A tryptophan on a β-strand was the most distinctive residue of this binding site, with a proline-containing loop on one side of it in the sequence and a pair of glutamates on the other. The target was a bacterial ABM domain-containing protein, possibly just one domain of it, and the binder was a 118-residue nanobody. All structures and changes in binding described here were predicted by computation, and none was confirmed by measurement.

Target sequence: MKKIFHLQVENKNSDRLVDAIKHEIRKYIKRERAKKTPEGFHFWEFECRFGETSENAEAVHQADLSEEIDKAHSAKWSECYVEIIAVPAKKPATPAKVVEEKK

Starting nanobody: QVQLVESGGGLVQAGGSLRLSCAASGSTSDFILFGWYRQAPGKQRDFLAVISYGGRTDYADSVKGRFTISRDNAKNTAYLQMNSLKVEDTAVYYCAAATEDDRTTFYWGQGTQVTVSS

The predicted pose of the binder on its target:
């Protein structure tokens, strides 16, 4: 996914636009994660970039996308660029903020 | 249409180093993954290393610490730096790549021979 989302649209509630964007992203990731991996790979990793434009977008962890969209909404951005590339991986995706404890 | 061309193979003494290159062309979408594999005579093709578009790497345990994969996205080129080479590293080395448009299928190069002498 390489897409510009509009955060402000005439006659539309901006909070609902944000919710719809997050839903579209979750649906996209779920669909891509369900695809068969190539031989020798067992996982999908999602490499994400986020910003106001494609030129100034920066790498972000997949789990942080929702927070970045909320920040853009609070900052009154008119649009944002979301890039999500599914890449085959040999290891499970790295957790964003939580180290899983054994127990 | 997708073409992968390996180079940099040859004869090297045990303990020596070689750097392989893989130049990729013929895709309108990005090369999201490059990998290096090798095949010795009479054996199956073995995984060595992989690098994603974002630069994340994975290595086979047998080469971890000796081999380093890298890539130059502007040149669509992947590299394999091979240090501390052993006779058992003798094989044909293959580059593999996947494109964004065809993420489930690998394209393969012709291979380059690496021979490590004692």
């Amino acid at each position: 996914m390489k897409k510009i989302f509009h955060l402000q649209v005439e006659n539309k509630n901006s909070d609902r636009l944000v919710d719809a964007i997050k839903h579209e992203i979750r649906k996209y990731i779920k669909r891509e994660r369900a695809k068969k991996t190539p031989e020798g790979f067992h996982f999908w990793e999602f490499e994400c970039r986020f910003g106001e434009t494609s030129e100034n977008a920066e790498a972000v962890h997949q789990a942080d996308l929702s927070e970045e969209i909320d920040k853009a909404h609070s900052a009154k951005w008119s649009e944002c660029y979301v890039e999500i590339i599914a890449v085959p991986a040999k290891k499970p995706a790295t957790p964003a903020k939580v180290v899983e404890e054994k127990k | 249409q997708v073409q992968l061309v390996e180079s940099g193979g040859g004869l090297v003494q045990a303990g020596g180093s070689l750097r392989l290159s893989c130049a990729a062309s013929g895709s309108t979408s990005d090369f999201i993954l490059f990998g290096w594999y090798r095949q010795a005579p009479g054996k199956q093709r073995d995984f060595l290393a992989v690098i994603s578009y974002g630069g994340r790497t994975d290595y086979a345990d047998s080469v971890k610490g000796r081999f380093t994969i890298s890539r130059d996205n502007a040149k669509n080129t992947a590299y394999l730096q091979m240090n501390s080479l052993k006779v058992e590293d003798t094989a044909v080395y293959y580059c593999a790549a996947a494109t964004e448009d065809d993420r489930t299928t690998f394209y393969w190069g012709q291979g380059t021979q690496v021979t490590v002498s004692s």

Residues are numbered sequentially along each chain, without an antibody numbering scheme. At the start, the binder's CDR1 lay against target K2, F41, I85 and P88. CDR2 met the strand carrying E45 and E47 and reached K91, while CDR3 touched K2, E32, P38, F41 and the tryptophan, W44. Each design was compared with the template, meaning the best design up to that point. Every mutation was in the binder.

## Design 1: G54→L

From what the model said, G54→L in CDR2 likely enhanced binding by a large margin. Glycine had offered only a backbone hydrogen bond to target E47. Leucine kept that bond and packed against target E47 and R49, whose side chains, though charged at the tip, have hydrocarbon stems that a nonpolar group can cover.

Next door, binder Y53 gained a backbone hydrogen bond to E47 and both hydrogen-bonded to and packed against target E83. Binder D58 lost its packing on target K91, but the firmer seating of CDR2 apparently outweighed this. The design became the template.

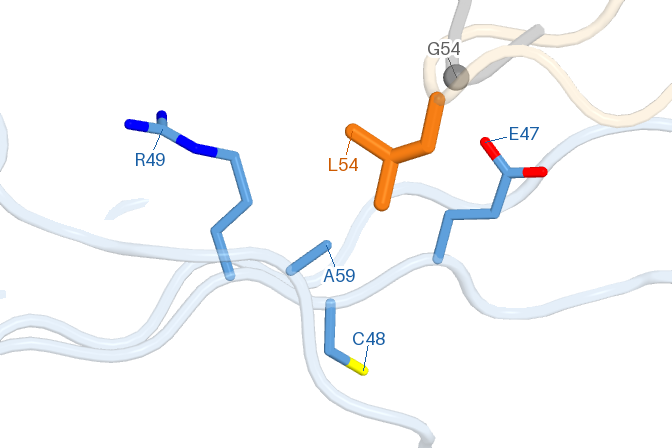
G54→L beside target E47, C48 and R49, with the old side chain in gray, the new one in orange and target residues in blue. Each close-up shows one of several predicted models, with close polar atoms joined by dashes; only those that persist from model to model count as bonds in the text.

## Design 2: D58→E and R103→P

Under D58→E in CDR2 and R103→P in CDR3, predicted affinity moved upward. D58 had formed a salt bridge with target K91. The longer glutamate instead hydrogen-bonded to the backbone of K90 and K91 and packed against both.

R103 had paired with target E32 and packed on W44 and A86, but it also brought a positive charge close to K35. Proline kept only the W44 contact. Relief of that repulsion, a stiffer loop or the glutamate's reach could each have helped, and their shares could not be separated. Both mutations were carried forward.

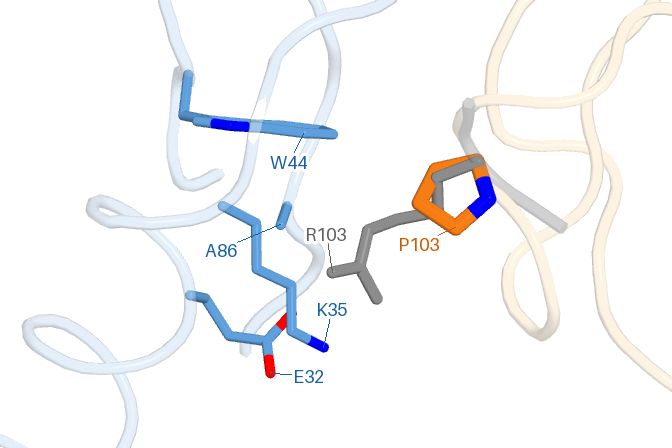
R103→P with target E32, K35, W44 and A86.

## Design 3: T104→S and F106→L

When T104→S and F106→L were applied in CDR3, contact with the target was expected to strengthen. T104 had rested on target P38 and W44, whereas serine hydrogen-bonded to the backbone of K36. Leucine packed on target P38 and F41, just as phenylalanine had. Smaller side chains may have let CDR3 settle more comfortably against this loop, though neither mutation was tested alone. Both joined the template.

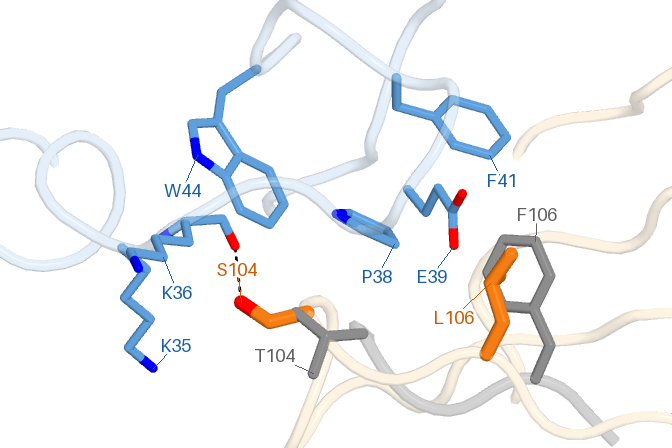
T104→S and F106→L near target K36, P38, F41 and W44.

## Design 4: L33→F

Per the model, L33→F in CDR1 probably impaired recognition of the target severely. Leucine had packed on target F41 and P88. Phenylalanine kept these and reached P38, and binder I32 picked up P88. However, binder L106 lost F41, and binder Y53 lost its hold on target E83. The ring seemed to crowd a shared nonpolar patch, gaining contact at the expense of other residues. The template was kept.

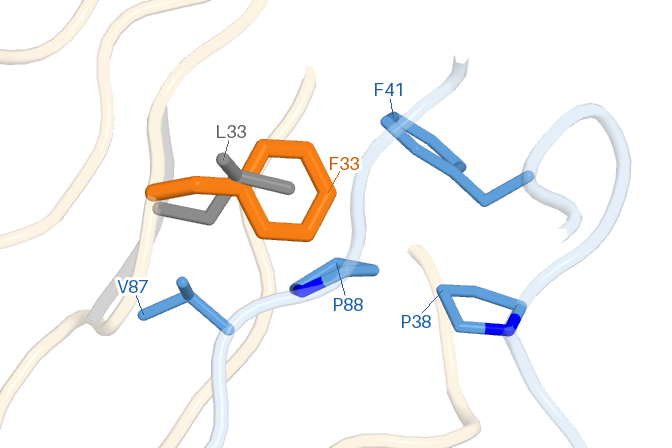
L33→F among target P38, F41, V87 and P88.

## Design 5: L54→M and S104→D

When L54→M in CDR2 and S104→D in CDR3 were introduced into the template, predicted binding was greatly weakened. Methionine retained leucine's contacts and added target C48, yet binder Y53 came away from target E83. Aspartate lost serine's hydrogen bond to target K36 and only grazed the loop. A carboxylate cannot donate a hydrogen bond as a hydroxyl can, which may explain that loss. Either mutation could have been responsible for the decline, and neither was kept.

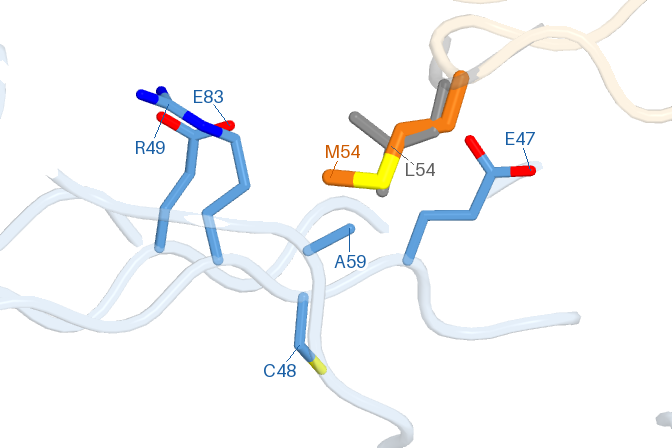
L54→M with target E47, C48, R49 and E83.

## Design 6: D30→S

For D30→S in CDR1, the forecast was little or no change in affinity. The salt bridge to target K2 became a hydrogen bond to the same lysine. A neutral polar partner apparently sufficed, perhaps because binder E100 still supplied a negative charge there. The template retained D30.

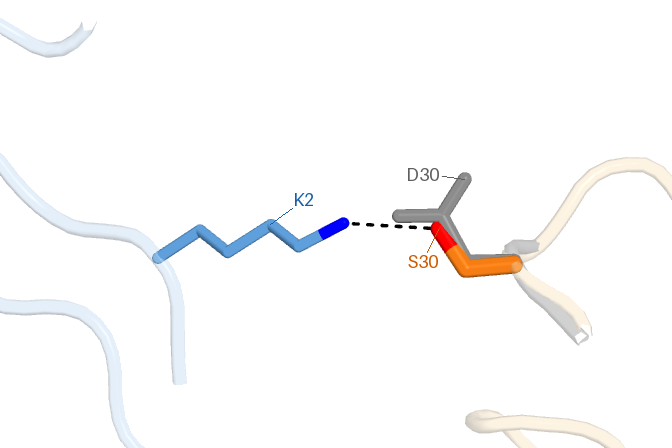
D30→S next to target K2.

## Design 7: F34→Y and D102→N

From what the model said, F34→Y in CDR1 and D102→N in CDR3 likely had no appreciable effect on binding. Neither position touched the target consistently, before or after, so the added hydroxyl and the removed charge had no evident partner to affect. Belonging to a CDR did not by itself put a residue in the interface. Neither mutation was adopted.

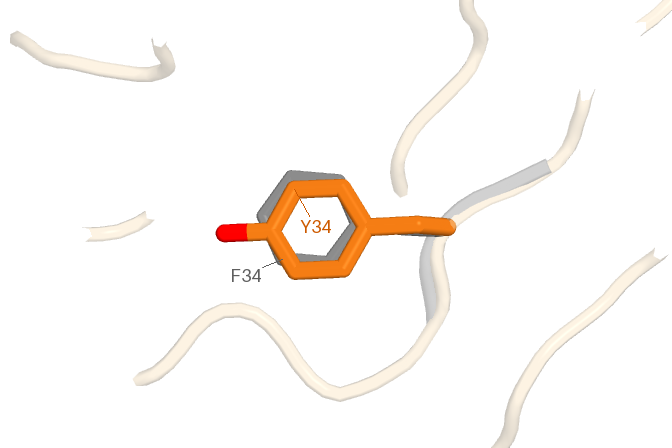
F34→Y, with no target residue close enough to be drawn.

## Design 8: Y53→D and L106→H

Under Y53→D in CDR2 and L106→H in CDR3, predicted affinity fell sharply. The model could not place this binder reliably, so its new contacts were unknown. In the template, Y53 had engaged target E47, E83 and I85, and L106 had covered P38 and F41. Aspartate would put a negative charge near glutamates, and histidine a polar ring on a nonpolar patch. Both were plausible liabilities, and the pair was discarded.

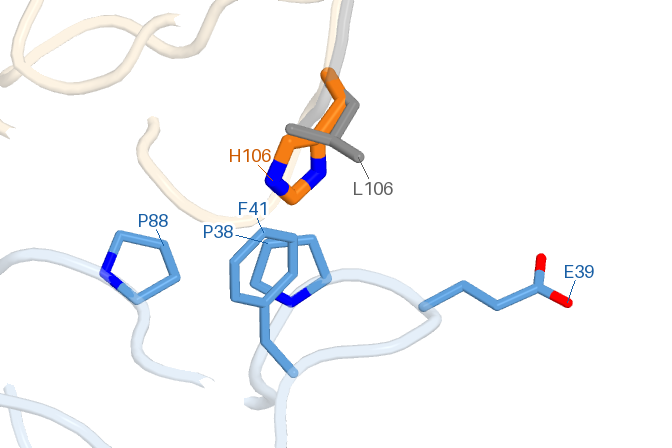
L106→H laid onto the template's pose, near target P38, E39, F41 and P88.

## Design 9: Y53→R and R56→S

When Y53→R and R56→S were applied in CDR2, contact with the target was expected to weaken. Arginine at 53 formed a salt bridge with target E83, but it sat close to the positive R49 and lacked tyrosine's packing and backbone bond to E47. Serine at 56 gave up the salt bridge to target E45 and scarcely reached the strand. The new ion pair, along with a contact between binder L33 and target V87, apparently could not repay these losses. The template stood.

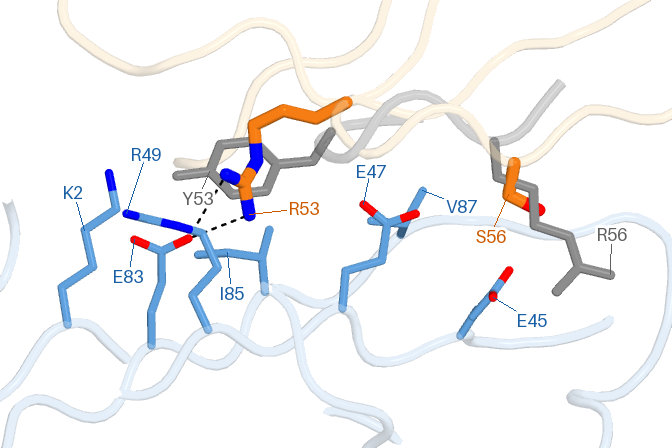
Y53→R and R56→S facing target E45, E47, R49 and E83.

## Design 10: L54→W

Per the model, L54→W in CDR2 probably impaired recognition of the target. Tryptophan preserved the contacts with target E47 and R49 and extended to E83, packing and hydrogen-bonding there. Binder S52 also gained target V87. Meanwhile binder Y53 lost its contacts with both E47 and E83. The large indole seemed to take over its neighbour's partner in a poor exchange, and leucine stayed.

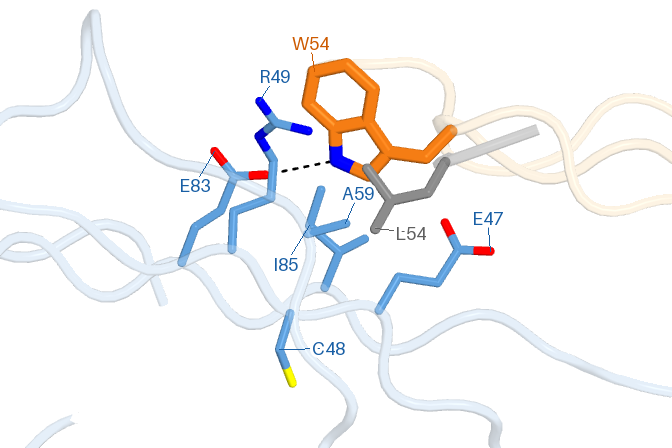
L54→W with target E47, R49, E83 and I85.

## Design 11: E58→G and L106→F

When E58→G in CDR2 and L106→F in CDR3 were introduced into the template, modelled binding was weakened. Glycine had no side chain to reach target K90 and K91, and the position lost steady contact. Phenylalanine, the original residue at 106, touched target P38 and F41 as leucine did. The contacts pointed toward the missing glutamate, although a cost from the ring could not be excluded. Both mutations were dropped.

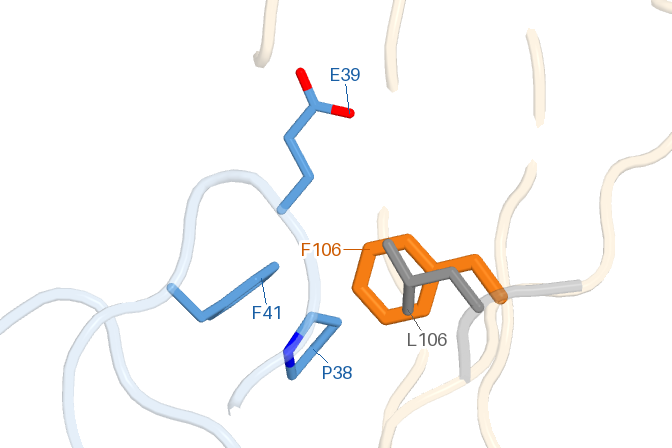
L106→F beside target P38, E39 and F41.

## Design 12: D30→S and L33→V

For D30→S with L33→V, both in CDR1, the forecast was roughly unchanged affinity. Serine again replaced the salt bridge to target K2 with a hydrogen bond. Valine maintained the packing on target F41 and P88, while binder I32 gained P88 and binder L106 lost P38. Set beside Design 4, this suggested that position 33 tolerated a smaller aliphatic group much better than an aromatic ring. The template did not change.

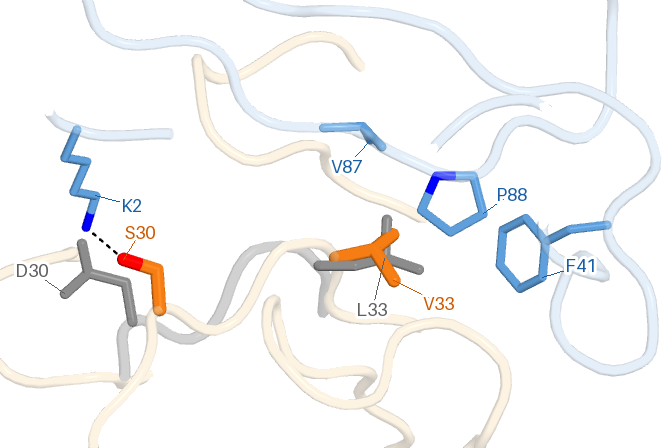
L33→V and D30→S with target K2, F41, V87 and P88.

## Design 13: Y53→F and S104→I

From what the model said, Y53→F in CDR2 and S104→I in CDR3 likely diminished binding a great deal. Without tyrosine's hydroxyl, the ring at 53 lost target E83 and I85 and only brushed E47. Isoleucine exchanged the hydrogen bond to target K36 for packing on P38 and W44, much like the earlier threonine, and binder L33 gained target V87. Each mutation removed a hydroxyl, so both may have cost a polar anchor. Neither was retained.

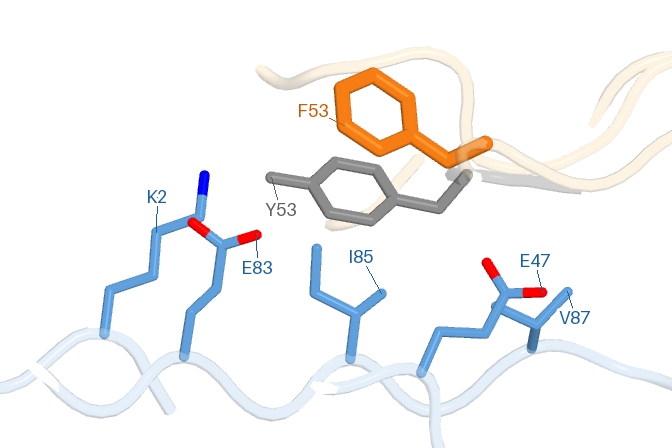
Y53→F near target E47, E83 and I85.

## Design 14: Y53→L

Under Y53→L alone, predicted affinity moved downward. Leucine at this CDR2 position made only glancing contact with target E47 and none of tyrosine's contacts with E83 and I85. This isolated the value of the tyrosine and suggested that hydrophobicity was not enough: the site seemed to suit a ring for packing, tipped with a hydrogen-bond donor for the carboxylate. Y53 remained.

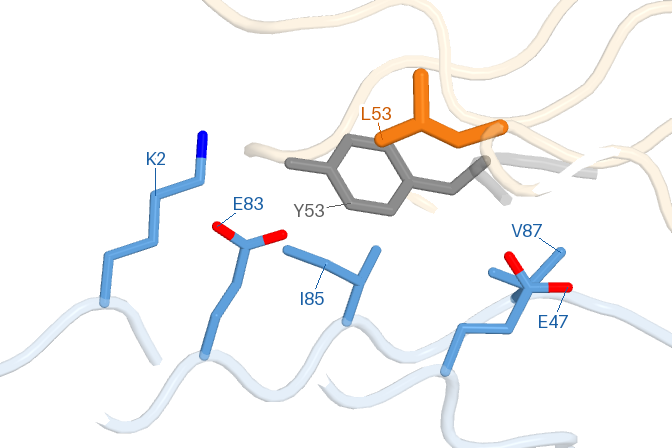
Y53→L with target E47, E83, I85 and V87.

## Design 15: E100→L

When E100→L was applied in CDR3, contact with the target was expected to weaken. Glutamate had packed on target K2 and I85 and formed a salt bridge with K2. Leucine kept only I85, and binder Y53 also lost its hydrogen bond to target E83. The charge at 100 appeared to matter more than that at 30, although serine at 30 had preserved a polar link to K2 and leucine here could not. The template kept E100.

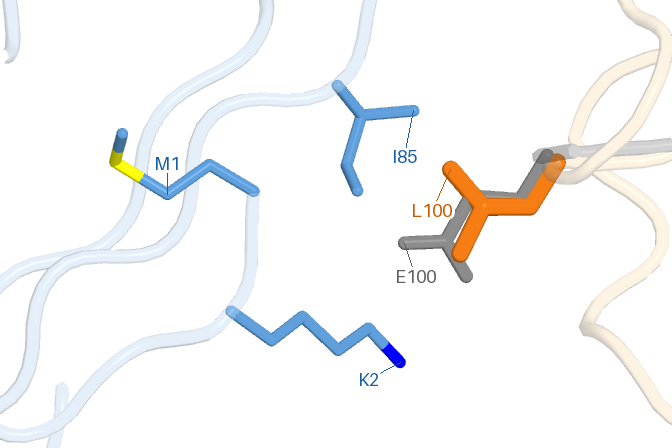
E100→L beside target M1, K2 and I85.

## Design 16: E58→S and E100→L

Per the model, E58→S in CDR2 with E100→L in CDR3 probably impaired recognition of the target severely. Leucine again held target I85 without K2, and serine, presumably too short, made no steady contact with target K90 or K91. Binder R56 gained packing and a salt bridge with target E47, evidently too little to compensate. The drop exceeded that for E100→L alone, which supported a contribution from E58 itself. The pair was set aside.

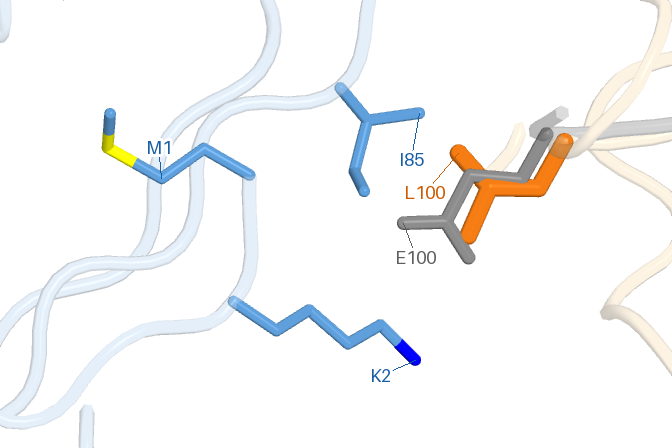
E100→L, as modelled in the double mutant, with target M1, K2 and I85.

## Design 17: S52→V and L54→Y

When S52→V and L54→Y were introduced into the template's CDR2, predicted binding was much weakened. Valine packed on target E47 and V87 but could not reproduce serine's hydrogen bond to E47. Tyrosine at 54 touched target R49 and hydrogen-bonded to E83, while losing the backbone bond to E47. Binder Y53 lost E47 and E83 as well, echoing the tryptophan design. Together the mutations appeared to dismantle the hydrogen bonding around E47, and neither was carried forward.

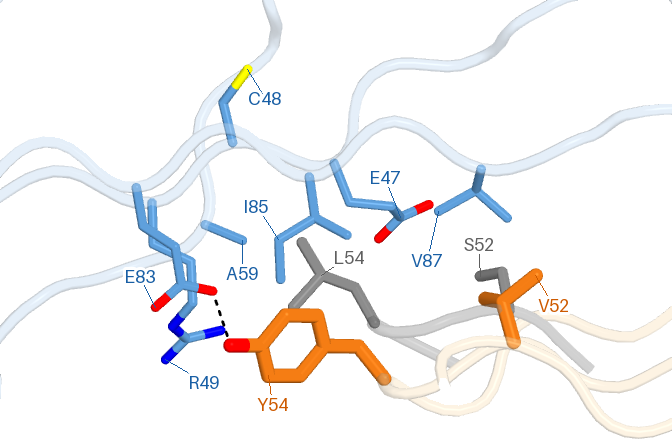
L54→Y and S52→V with target E47, R49, E83 and V87.

## Design 18: E58→Y and L106→Y

For E58→Y in CDR2 with L106→Y in CDR3, the forecast was a large loss of affinity. Tyrosine at 58 still lay against target K90 and K91 but lacked glutamate's hydrogen bonds to their backbone. Tyrosine at 106 kept target F41 and lost P38. Bulk seemed a poor substitute for hydrogen bonding at one site and for a compact nonpolar fit at the other, though the two effects were not separated. The template was unchanged.

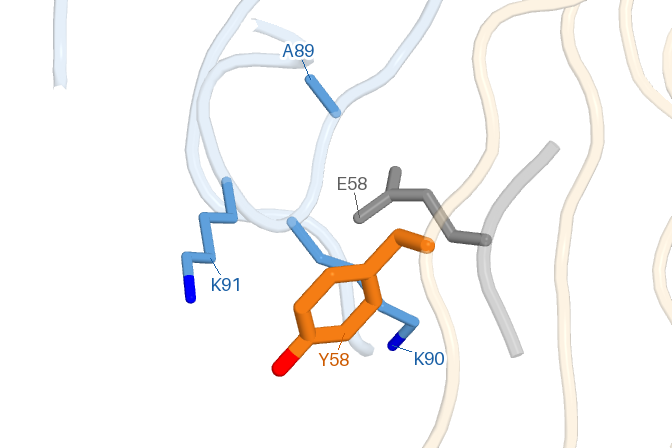
E58→Y alongside target A89, K90 and K91.

## Design 19: D30→P and P103→Y

From what the model said, D30→P in CDR1 and P103→Y in CDR3 likely diminished binding substantially. Proline at 30 had no polar side chain for target K2 and hardly touched it. Tyrosine at 103 kept target W44, packed on K35 and hydrogen-bonded to E32 and K35. Elsewhere, binder Y53 lost target E83 and binder E100 lost packing on target I85. Moving proline into one loop and out of another may have shifted the binder, but the local contacts alone did not explain so large a drop. Both mutations were dropped.

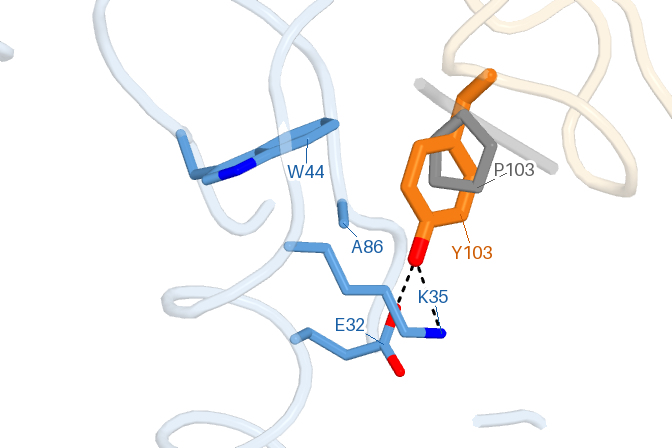
P103→Y with target E32, K35, W44 and A86.

## What the target wanted

The best design overall was Design 3, carrying G54→L, D58→E, R103→P, T104→S and F106→L. It was predicted to bind far better than the starting nanobody, with a confidently modelled interface.

Final sequence: QVQLVESGGGLVQAGGSLRLSCAASGSTSDFILFGWYRQAPGKQRDFLAVISYLGRTEYADSVKGRFTISRDNAKNTAYLQMNSLKVEDTAVYYCAAATEDDPSTLYWGQGTQVTVSS

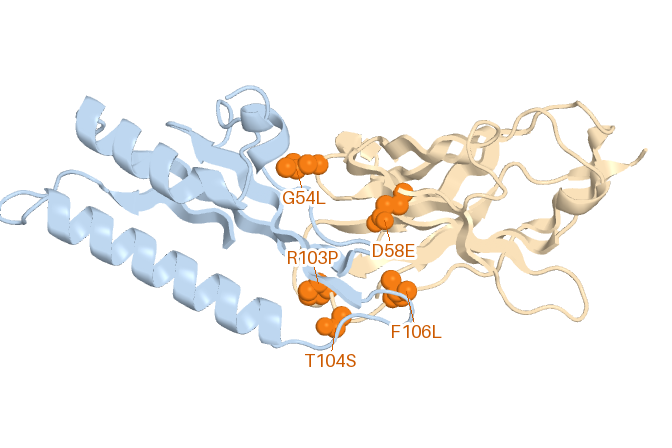
The final complex, with the target in pale blue, the binder in pale orange and the side chains that differ from the start as orange spheres.

The predictions favored a CDR2 anchored on target E47 and E83. Binder S52 offered a small hydrogen-bonding side chain, Y53 a ring with a hydroxyl, and L54 a medium aliphatic group over E47 and R49. Around this core, they favored acidic residues facing the target's lysines, with E58 at K90 and K91 and E100 at K2. Position 30 accepted aspartate or serine. R56 paired with target E45, though its contribution was never isolated.

On the nonpolar patch of target P38, F41 and P88, the predictions favored leucine or valine at binder position 33 and leucine at 106. The preferred CDR3 also had compact residues, P103 on target W44 and S104 at the K36 backbone, although the evidence for 103, 104 and 106 came only from paired mutations.

The changes to avoid, by these predictions, were aromatic bulk at 33 or 54, replacement of Y53, and removal of the glutamates at 58 and 100. Added contacts were no guarantee of better predicted binding, particularly when they came at the cost of the hold of binder Y53 on target E83.